A tryptophan on a loop near the end of the chain is the most distinctive residue of this site on NADH-quinone oxidoreductase from Bacillota. The site also offers several leucines, a helical glutamate and a few loop arginines.

The target sequence is: MESNQVMKQIKEKYQQVEILDNHLLVPETDIKAVMKELRDAYGYNVLSNETAVDYQEYFEVIYNICRVPEGDMINIKVKIDREKAEIPSVVDIWPSAGWQEREIFDLLGIRFTDHPDMRRILLEDDFEGHPLRRDFKWVGGRD

The starting nanobody is: EVQLVESGGGLVQAGGSLRLSCVASGIDFDRALMAWYRQPPGNERDWVATIYKSLPVYADSVKGRFTVSRDNAKNTLYLQMNSLEPEDTATYYCWDLIRNIWGQGTLVTVSS

Backbone model:
């Protein structure tokens, strides 16, 4: 089954999912179920990338999932409320999400619920703020 | 040793372009969290842009005019500055946020 047909079947089951040119736009409330189904029913066995972007009014979490050996990819995006800044973790679906979600937390301050070890991975624990946020203010080091 | 060295600054007329470079040595550049900051004469440092992997973020004042990029094979961070205006006059610094190391800066002067 081609990836574009997979996306159509997901939208038929999850009516609030949108299909845009080259990706699925999935509500936060459906993301865990959609991702489990993509892995378990459709064979998307590799999370090749998980990232996020601060669009000022909201955050967008972005996933690239692949089927091996078929070699096709689906791009999934989730818009989340910038003030709440929470989304379910997918680490129980793809273990490689563990460190990628910690990077997103470290740099953007998005918390992944049910993540087994949600803490900074790049910056020191006492670093103030999240430097990929659009409103990040560098306070300046002591000099 | 870990070192960041900026270059490419100079005098340019308004509307012109410059490309700044920041060469990093002694670090794992592929995983570095890098930023450009600038300090206008007599003012505090202002954030310009940050990049992690292929994900750039820009200050509103430079969005659409400046592009941050990296060449991991050369351990080099770039800032392409287009449509320069006199308010872009500053010393430009690169910063490795993870290691908290700054370069020495490179002066950009934009004349009207």
């Amino acid at each position: 089954m081609e990836s574009n047909q997979v996306m159509k079947q997901i939208k038929e089951k999850y009516q609030q999912v949108e299909i845009l040119d080259n990706h699925l736009l999935v509500p936060e409330t459906d993301i865990k179920a959609v991702m489990k189904e993509l892995r378990d029913a459709y064979g998307y066995n590799v999370l090749s990338n998980e990232t996020a972007v601060d669009y000022q009014e909201y955050f967008e979490v972005i996933y690239n999932i692949c089927r091996v050996p078929e070699g096709d990819m689906i791009n999934i995006k989730v818009k989340i409320d910038r003030e709440k800044a929470e989304i379910p973790s997918v680490v129980d679906i793809w273990p490689s999400a563990g460190w990628q979600e910690r990077e997103i937390f470290d740099l953007l301050g998005i918390r992944f619920t049910d993540h087994p070890d949600m803490r900074r991975i790049l910056l020191e624990d006492d670093f103030e703020g999240h430097p990929l946020r659009r409103d990040f203010k560098w306070v300046g080091g002591r000099d | 040793e870990v070192q960041l060295v900026e270059s490419g600054g100079g005098l340019v007329q308004a509307g012109g372009s410059l490309r700044l470079s920041c060469v990093a040595s002694g670090i794992d550049f592929d995983r570095a969290l890098m930023a450009w900051y600038r300090q206008p004469p007599g003012n505090e440092r202002d954030w310009v842009a940050t990049i992690y992997k292929s994900l750039p973020v820009y200050a509103d004042s430079v969005k659409g005019r400046f592009t941050v990029s990296r060449d991991n094979a050369k351990n080099t961070l770039y800032l392409q500055m287009n449509s320069l205006e006199p308010e872009d006059t500053a010393t430009y610094y690169c910063w490795d946020l993870i290691r908290n190391i700054w370069g020495q800066g490179t002066l950009v002067t934009v004349s009207s």

Numbering is sequential along each chain, with no antibody scheme. The tryptophan, target Trp138, initially meets binder Tyr37, Arg45, Trp95 and Trp102, while CDR2 reaches target Glu103 and Arg134. Every structure and outcome here is computed, and none has been confirmed by experiment.

## Candidate 1: Leu97 to Val

Binder Leu97, in CDR3, rests against target Pro131. Shortening it to Val leaves an equally good binder in the prediction, so the running best is unchanged. The valine meets target Phe127 instead, apparently trading one hydrophobic contact for a comparable one.

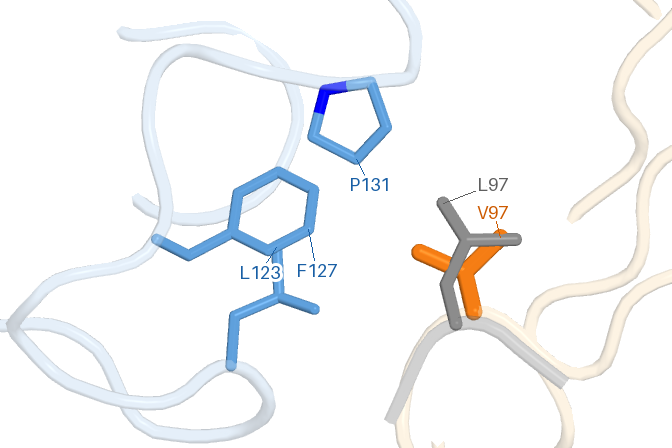
Leu97 to Val, with the old side chain gray, the new one orange, and target Leu123, Phe127 and Pro131 blue. The close-ups each come from a single predicted structure, whose polar contacts are dashed; the description keeps to bonds found in a majority of the models.

## Candidate 2: Met34 to Leu, Pro56 to Ala

Neither Met34 in CDR1 nor Pro56 in CDR2 touches the target consistently. In silico, the pair of mutations should raise affinity, and both are kept. The new residues make no lasting contact either, so the interface does not explain the gain, and neither can be credited alone.

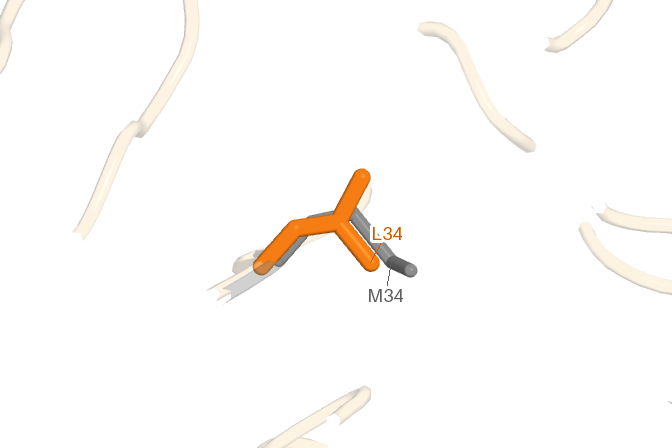
Met34 to Leu, with no target residue near enough to draw.

## Candidate 3: Tyr52 to Arg, Ile98 to Leu

Binder Tyr52 hydrogen-bonds to target Glu103 and lies against Leu107, Leu122 and Leu132, while binder Ile98 also meets Leu122. Here Arg and Leu are examined in their places. Predicted binding is greatly diminished, and both are dropped. No reliable pose emerges, possibly because a charged side chain suits those leucines poorly, although the mutation at 98 may contribute.

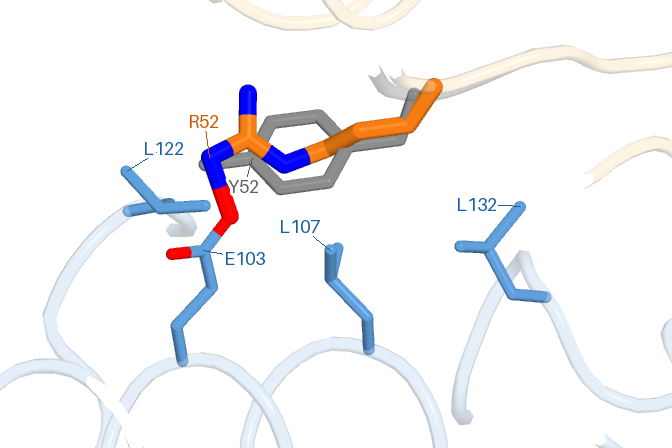
Tyr52 to Arg, beside target Glu103, Leu107, Leu122 and Leu132.

## Candidate 4: Leu55 to Met

Leu55, in CDR2, contacts target Thr51 and Leu132. Following its mutation to Met, the nanobody is expected to bind more strongly, and Met55 stays. It keeps both partners and adds target Ala52, probably because an unbranched, flexible chain reaches further along the strand.

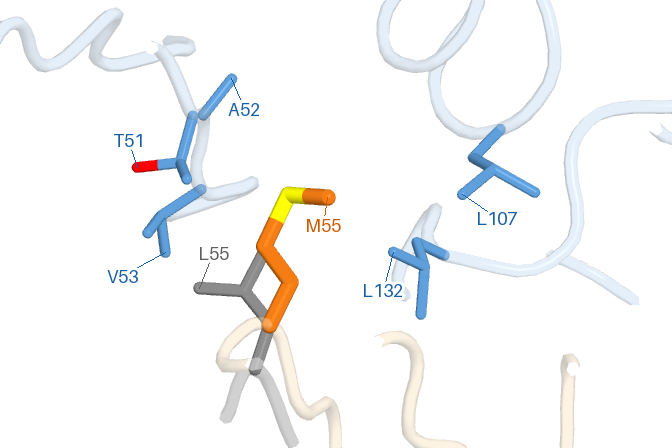
Leu55 to Met, near target Thr51, Ala52 and Leu132.

## Candidate 5: Tyr52 to Met, Leu97 to Phe

Binder Tyr52 engages target Glu103, Leu107 and Leu122, and binder Leu97 sits on Pro131. In the double mutant, modelled binding is sharply diminished, so neither mutation is kept. The binder cannot be placed with confidence. Losing the tyrosine's ring and hydroxyl is a plausible cause, but is not separated from the extra bulk at 97.

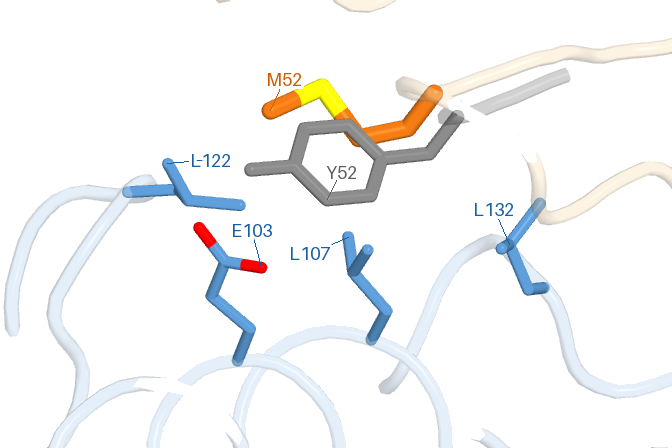
Tyr52 to Met, among target Glu103, Leu107, Leu122 and Leu132.

## Candidate 6: Ser54 to Glu

Ser54, in CDR2, only grazes target Thr51. The Glu variant is assessed here, and its predicted binding is on par with that of the running best, which keeps serine. The glutamate lies against Thr51 and hydrogen-bonds to target Asn49, perhaps recovering no more than it costs to shed water and fix its conformation.

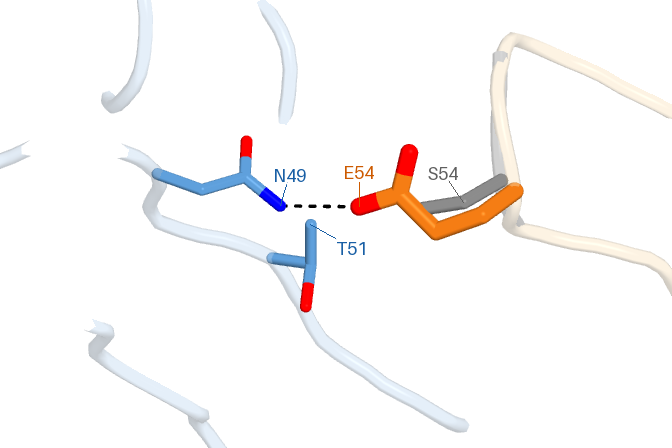
Ser54 to Glu, next to target Asn49 and Thr51.

## Candidate 7: Tyr58 to Asp

Tyr58, in CDR2, makes marginal contact with target Arg134. Mutating it to Asp yields a stronger predicted binder, which becomes the running best. Asp58 forms a salt bridge and a backbone hydrogen bond with Arg134, and binder Arg45 comes against target Trp138. Charge complementarity is the likely benefit, with Asp58 joining binder Asp60 at the arginine.

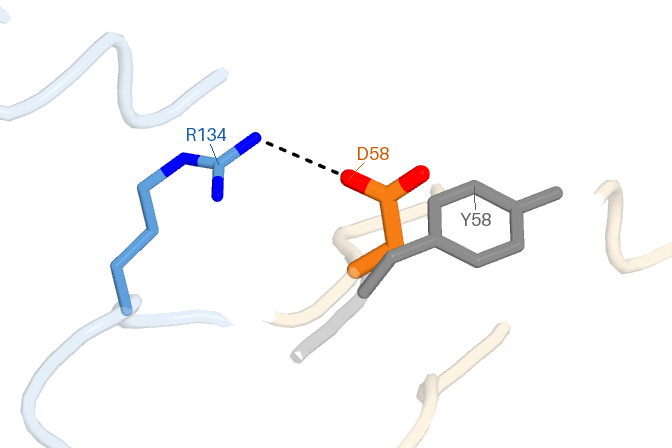
Tyr58 to Asp, with target Arg134.

## Candidate 8: Tyr52 to Met, Lys53 to Leu

These CDR2 neighbours both hold target Glu103, Tyr52 by a hydrogen bond and Lys53 by a salt bridge. In silico, replacing them should lower affinity severely, so both original residues stay. Met52 still meets target Leu107 and Leu122, and Leu53 lies against Glu103 and Leu122, but both polar bonds are gone. Binder Leu33 and Arg45 also lose contacts, while Met55 and Leu97 gain some. Covering a carboxylate while removing its partners is probably costly.

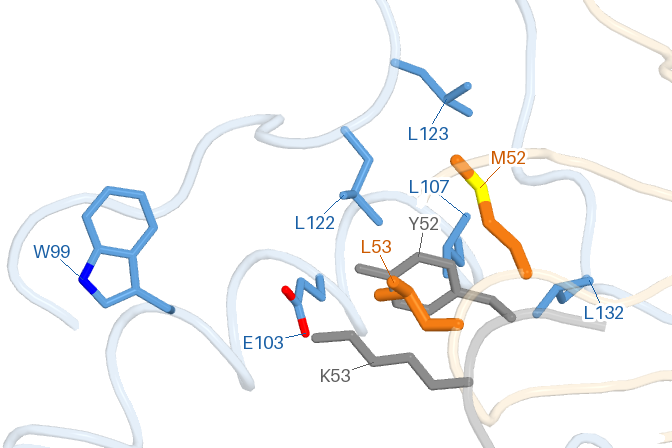
Tyr52 to Met and Lys53 to Leu, near target Trp99, Glu103, Leu107 and Leu122.

## Candidate 9: Trp95 to Phe

Trp95, in CDR3, leans on target Trp138. With Phe in its place, the nanobody is predicted to bind more strongly, and the mutation is carried forward. Phe95 retains the contact, while binder Arg45 loses its own with Trp138. The smaller ring may fit more comfortably, but the contacts do not show why.

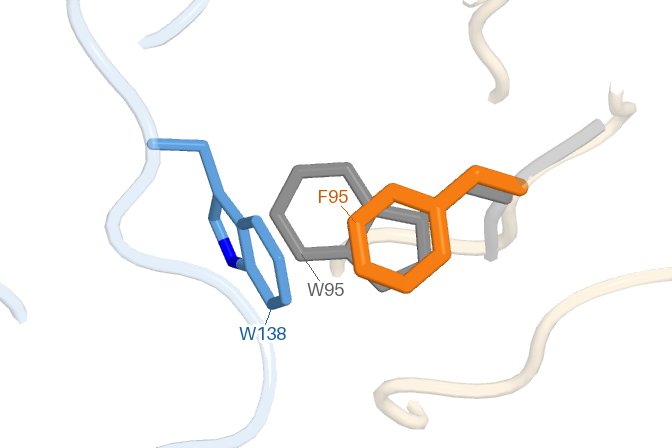
Trp95 to Phe, against target Trp138.

## Candidate 10: Arg31 to Trp, Phe95 to Tyr

Arg31, in CDR1, forms a salt bridge with target Glu103, and binder Phe95 contacts Trp138. Computed binding is preserved in the double mutant, and the running best stands. Trp31 merely brushes target Glu103 and Leu122, while Tyr95 stays on Trp138. That salt bridge seems dispensable, unless the two mutations offset each other.

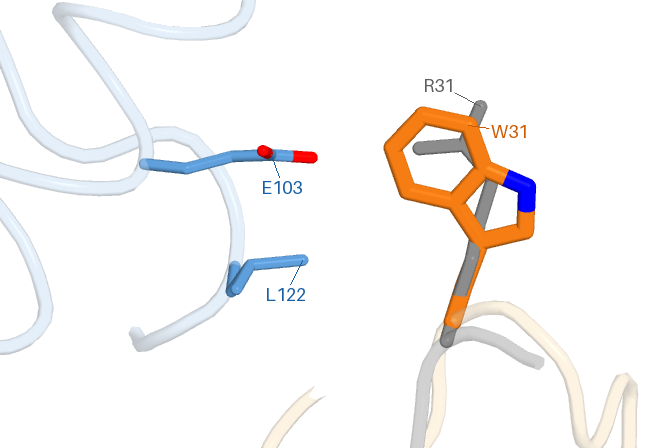
Arg31 to Trp, near target Glu103 and Leu122.

## Candidate 11: Asp58 to His, Leu97 to Phe

Binder Asp58 pairs with target Arg134, and binder Leu97 touches Pro131. This variant's predicted binding is weaker than that of the running best, and it is set aside. Phe97 spreads across target Phe127, Pro131, Phe136 and Trp138, but His58 hardly reaches Arg134, and contacts shift elsewhere too. The lost charge pair may outweigh the added packing.

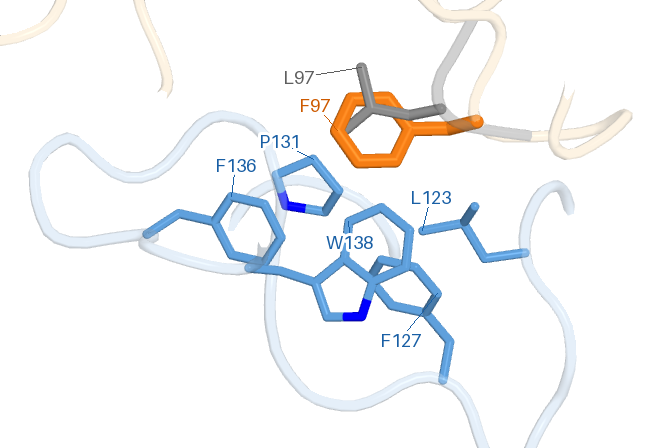
Leu97 to Phe, among target Phe127, Pro131, Phe136 and Trp138.

## Candidate 12: Met55 to Trp

Binder Met55 fits against target Thr51, Ala52 and Leu132. Enlarging it to Trp leaves a much weaker binder in the prediction, so methionine remains. The indole loses Ala52 and picks up Glu103, Ile104 and Leu107 on the target helix. It touches more residues, but may crowd them.

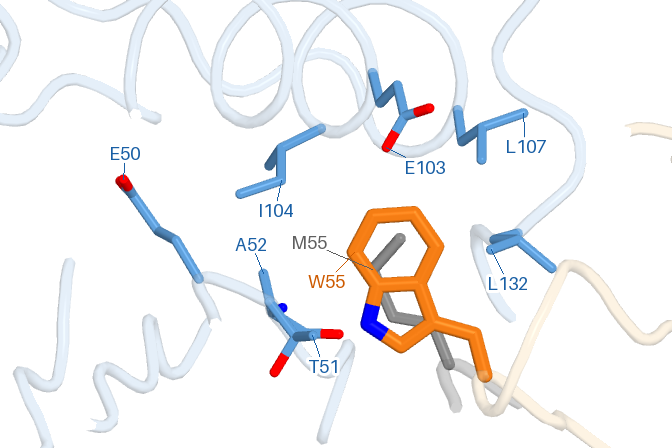
Met55 to Trp, with target Thr51, Ala52, Glu103, Ile104, Leu107 and Leu132.

## Candidate 13: Thr50 to Ile, Asn100 to Tyr

Thr50, in CDR2, contacts target Leu132, while Asn100, in CDR3, skims Trp138 and the tail from Gly141 to Asp143. In silico, these mutations should raise affinity, and both are adopted. Ile50 adds target Pro131 and Phe136, and Tyr100 lies against Arg142. Binder Trp47 now meets Phe136 and hydrogen-bonds to its backbone, although binder Leu33 leaves Pro131 and Trp102 leaves Trp138. Better packing along this loop probably explains the gain, with each mutation's share unknown.

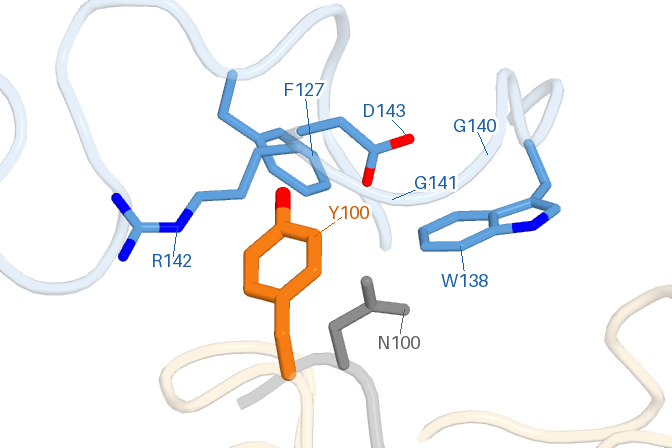
Asn100 to Tyr, near target Phe127, Trp138, Arg142 and Asp143.

## Candidate 14: Ile50 to Phe, Tyr100 to Ile

Binder Ile50 nestles against target Pro131, Leu132 and Phe136, and binder Tyr100 against Arg142. Here Phe and Ile are examined instead. Modelled binding is heavily diminished, and neither is retained. Phe50 loses Leu132, Ile100 trades Arg142 for target Trp138, and binder Trp47 loses its hold on Phe136. A ring at 50 may disturb that arrangement, though either mutation could be responsible.

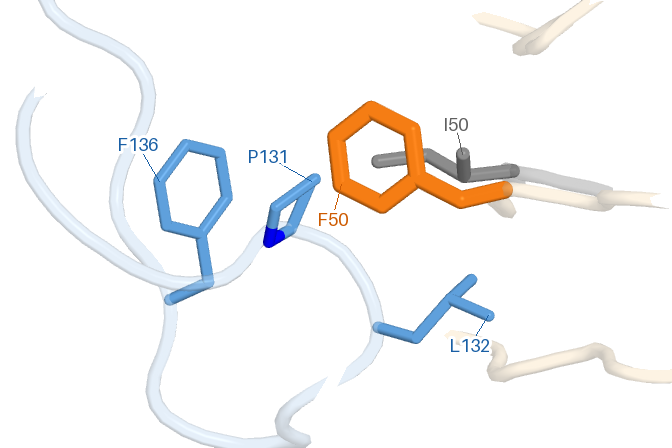
Ile50 to Phe, beside target Pro131, Leu132 and Phe136.

## Candidate 15: Asp58 to Tyr

Binder Asp58 is salt-bridged to target Arg134. Following its reversion to Tyr, the nanobody is expected to bind far more weakly, so aspartate stays. The tyrosine finds no stable partner on the target. This single mutation supports the inference that the charge pair matters.

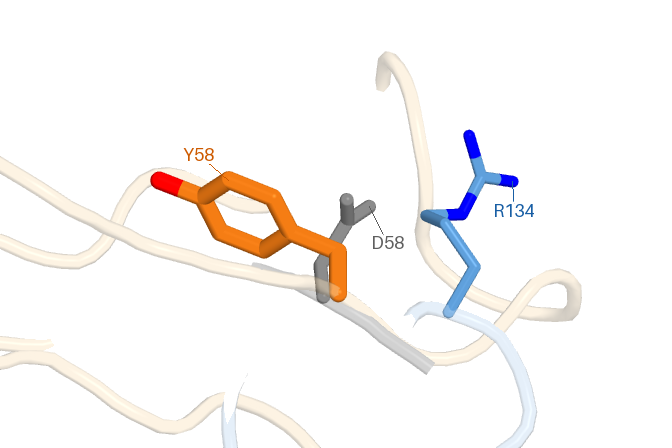
Asp58 to Tyr, with target Arg134.

## Candidate 16: Met55 to Trp in a new background

Binder Met55 still touches target Thr51, Ala52 and Leu132, now with Ile50 and Tyr100 present in the binder. In the Trp mutant, predicted binding is greatly diminished, and Met55 is kept. Trp55 loses Thr51, hydrogen-bonds to the backbone of Ala52 and reaches target Ile104, Leu107 and Leu108. Contacts alone do not explain the loss, but a penalty in both backgrounds suggests excess bulk.

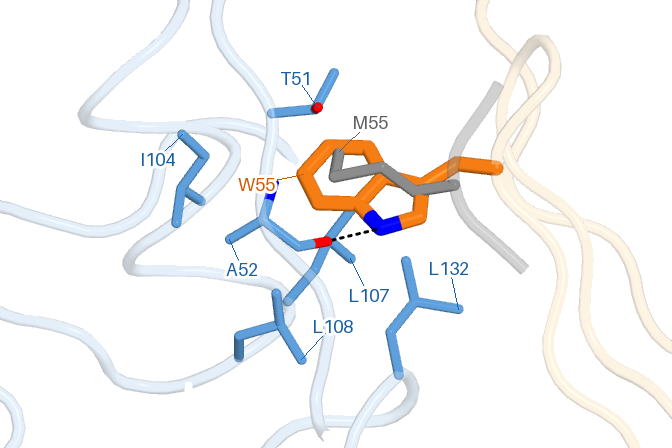
Met55 to Trp, with target Thr51, Ala52, Ile104, Leu107, Leu108 and Leu132.

## Candidate 17: Ile50 to Tyr, Tyr52 to Lys

Binder Ile50 contacts target Pro131, Leu132 and Phe136, while binder Tyr52 spans Glu103, Leu107 and Leu122. This variant's computed binding is far weaker than that of the running best, and it is discarded. There is no dependable pose to inspect. Added bulk at 50 and the missing ring at 52 are both plausible causes.

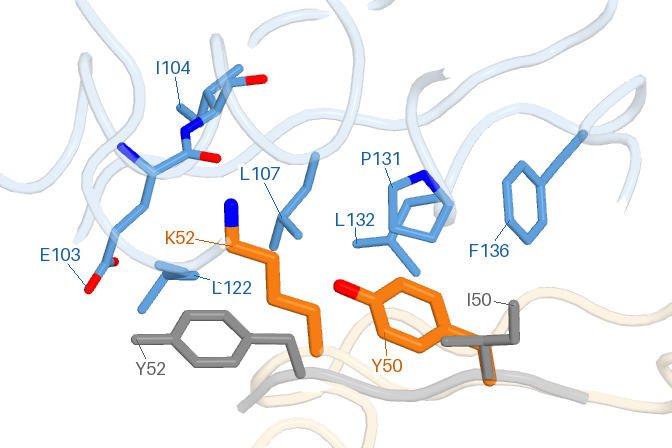
Ile50 to Tyr and Tyr52 to Lys laid onto the earlier design's pose, near target Glu103, Leu107, Leu122, Pro131, Leu132 and Phe136.

## What this target wants

The overall best is candidate 13, which has a confidently modelled interface and is predicted to bind far better than the start. It carries Met34 to Leu, Thr50 to Ile, Leu55 to Met, Pro56 to Ala, Tyr58 to Asp, Trp95 to Phe and Asn100 to Tyr.

Its sequence is: EVQLVESGGGLVQAGGSLRLSCVASGIDFDRALLAWYRQPPGNERDWVAIIYKSMAVDADSVKGRFTVSRDNAKNTLYLQMNSLEPEDTATYYCFDLIRYIWGQGTLVTVSS

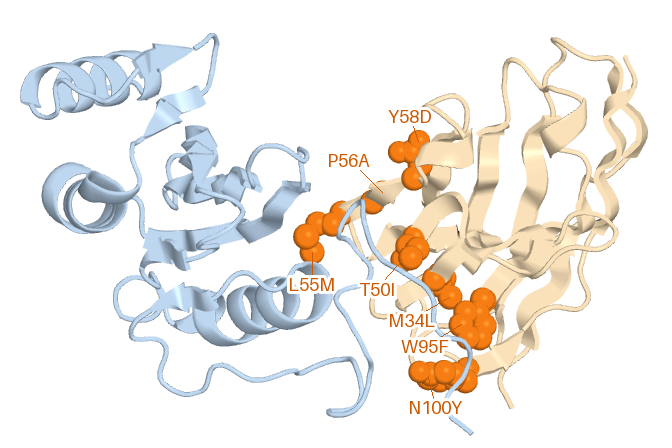
The whole final complex, with the target pale blue, the binder pale orange and side chains that differ from the start as orange spheres.

The predictions favor a CDR2 that satisfies two target charges: Tyr52 and Lys53 for Glu103, and Asp58, alongside framework Asp60, for Arg134. Around target Leu132 they favor medium-sized hydrophobic side chains, Met at 55 and Ile at 50, the latter adopted only together with Tyr100 against target Arg142. At target Trp138, Phe at 95 is preferred to Trp, while binder position 97 accepts Leu or Val.

They disfavor Trp at 55 and loss of the acid at 58. Every candidate that replaces Tyr52 or puts a ring at 50 also fares much worse, though always with a second mutation present. Added contacts alone are a poor guide here, and the predictions appear to reward matched charge and side chains of fitting size.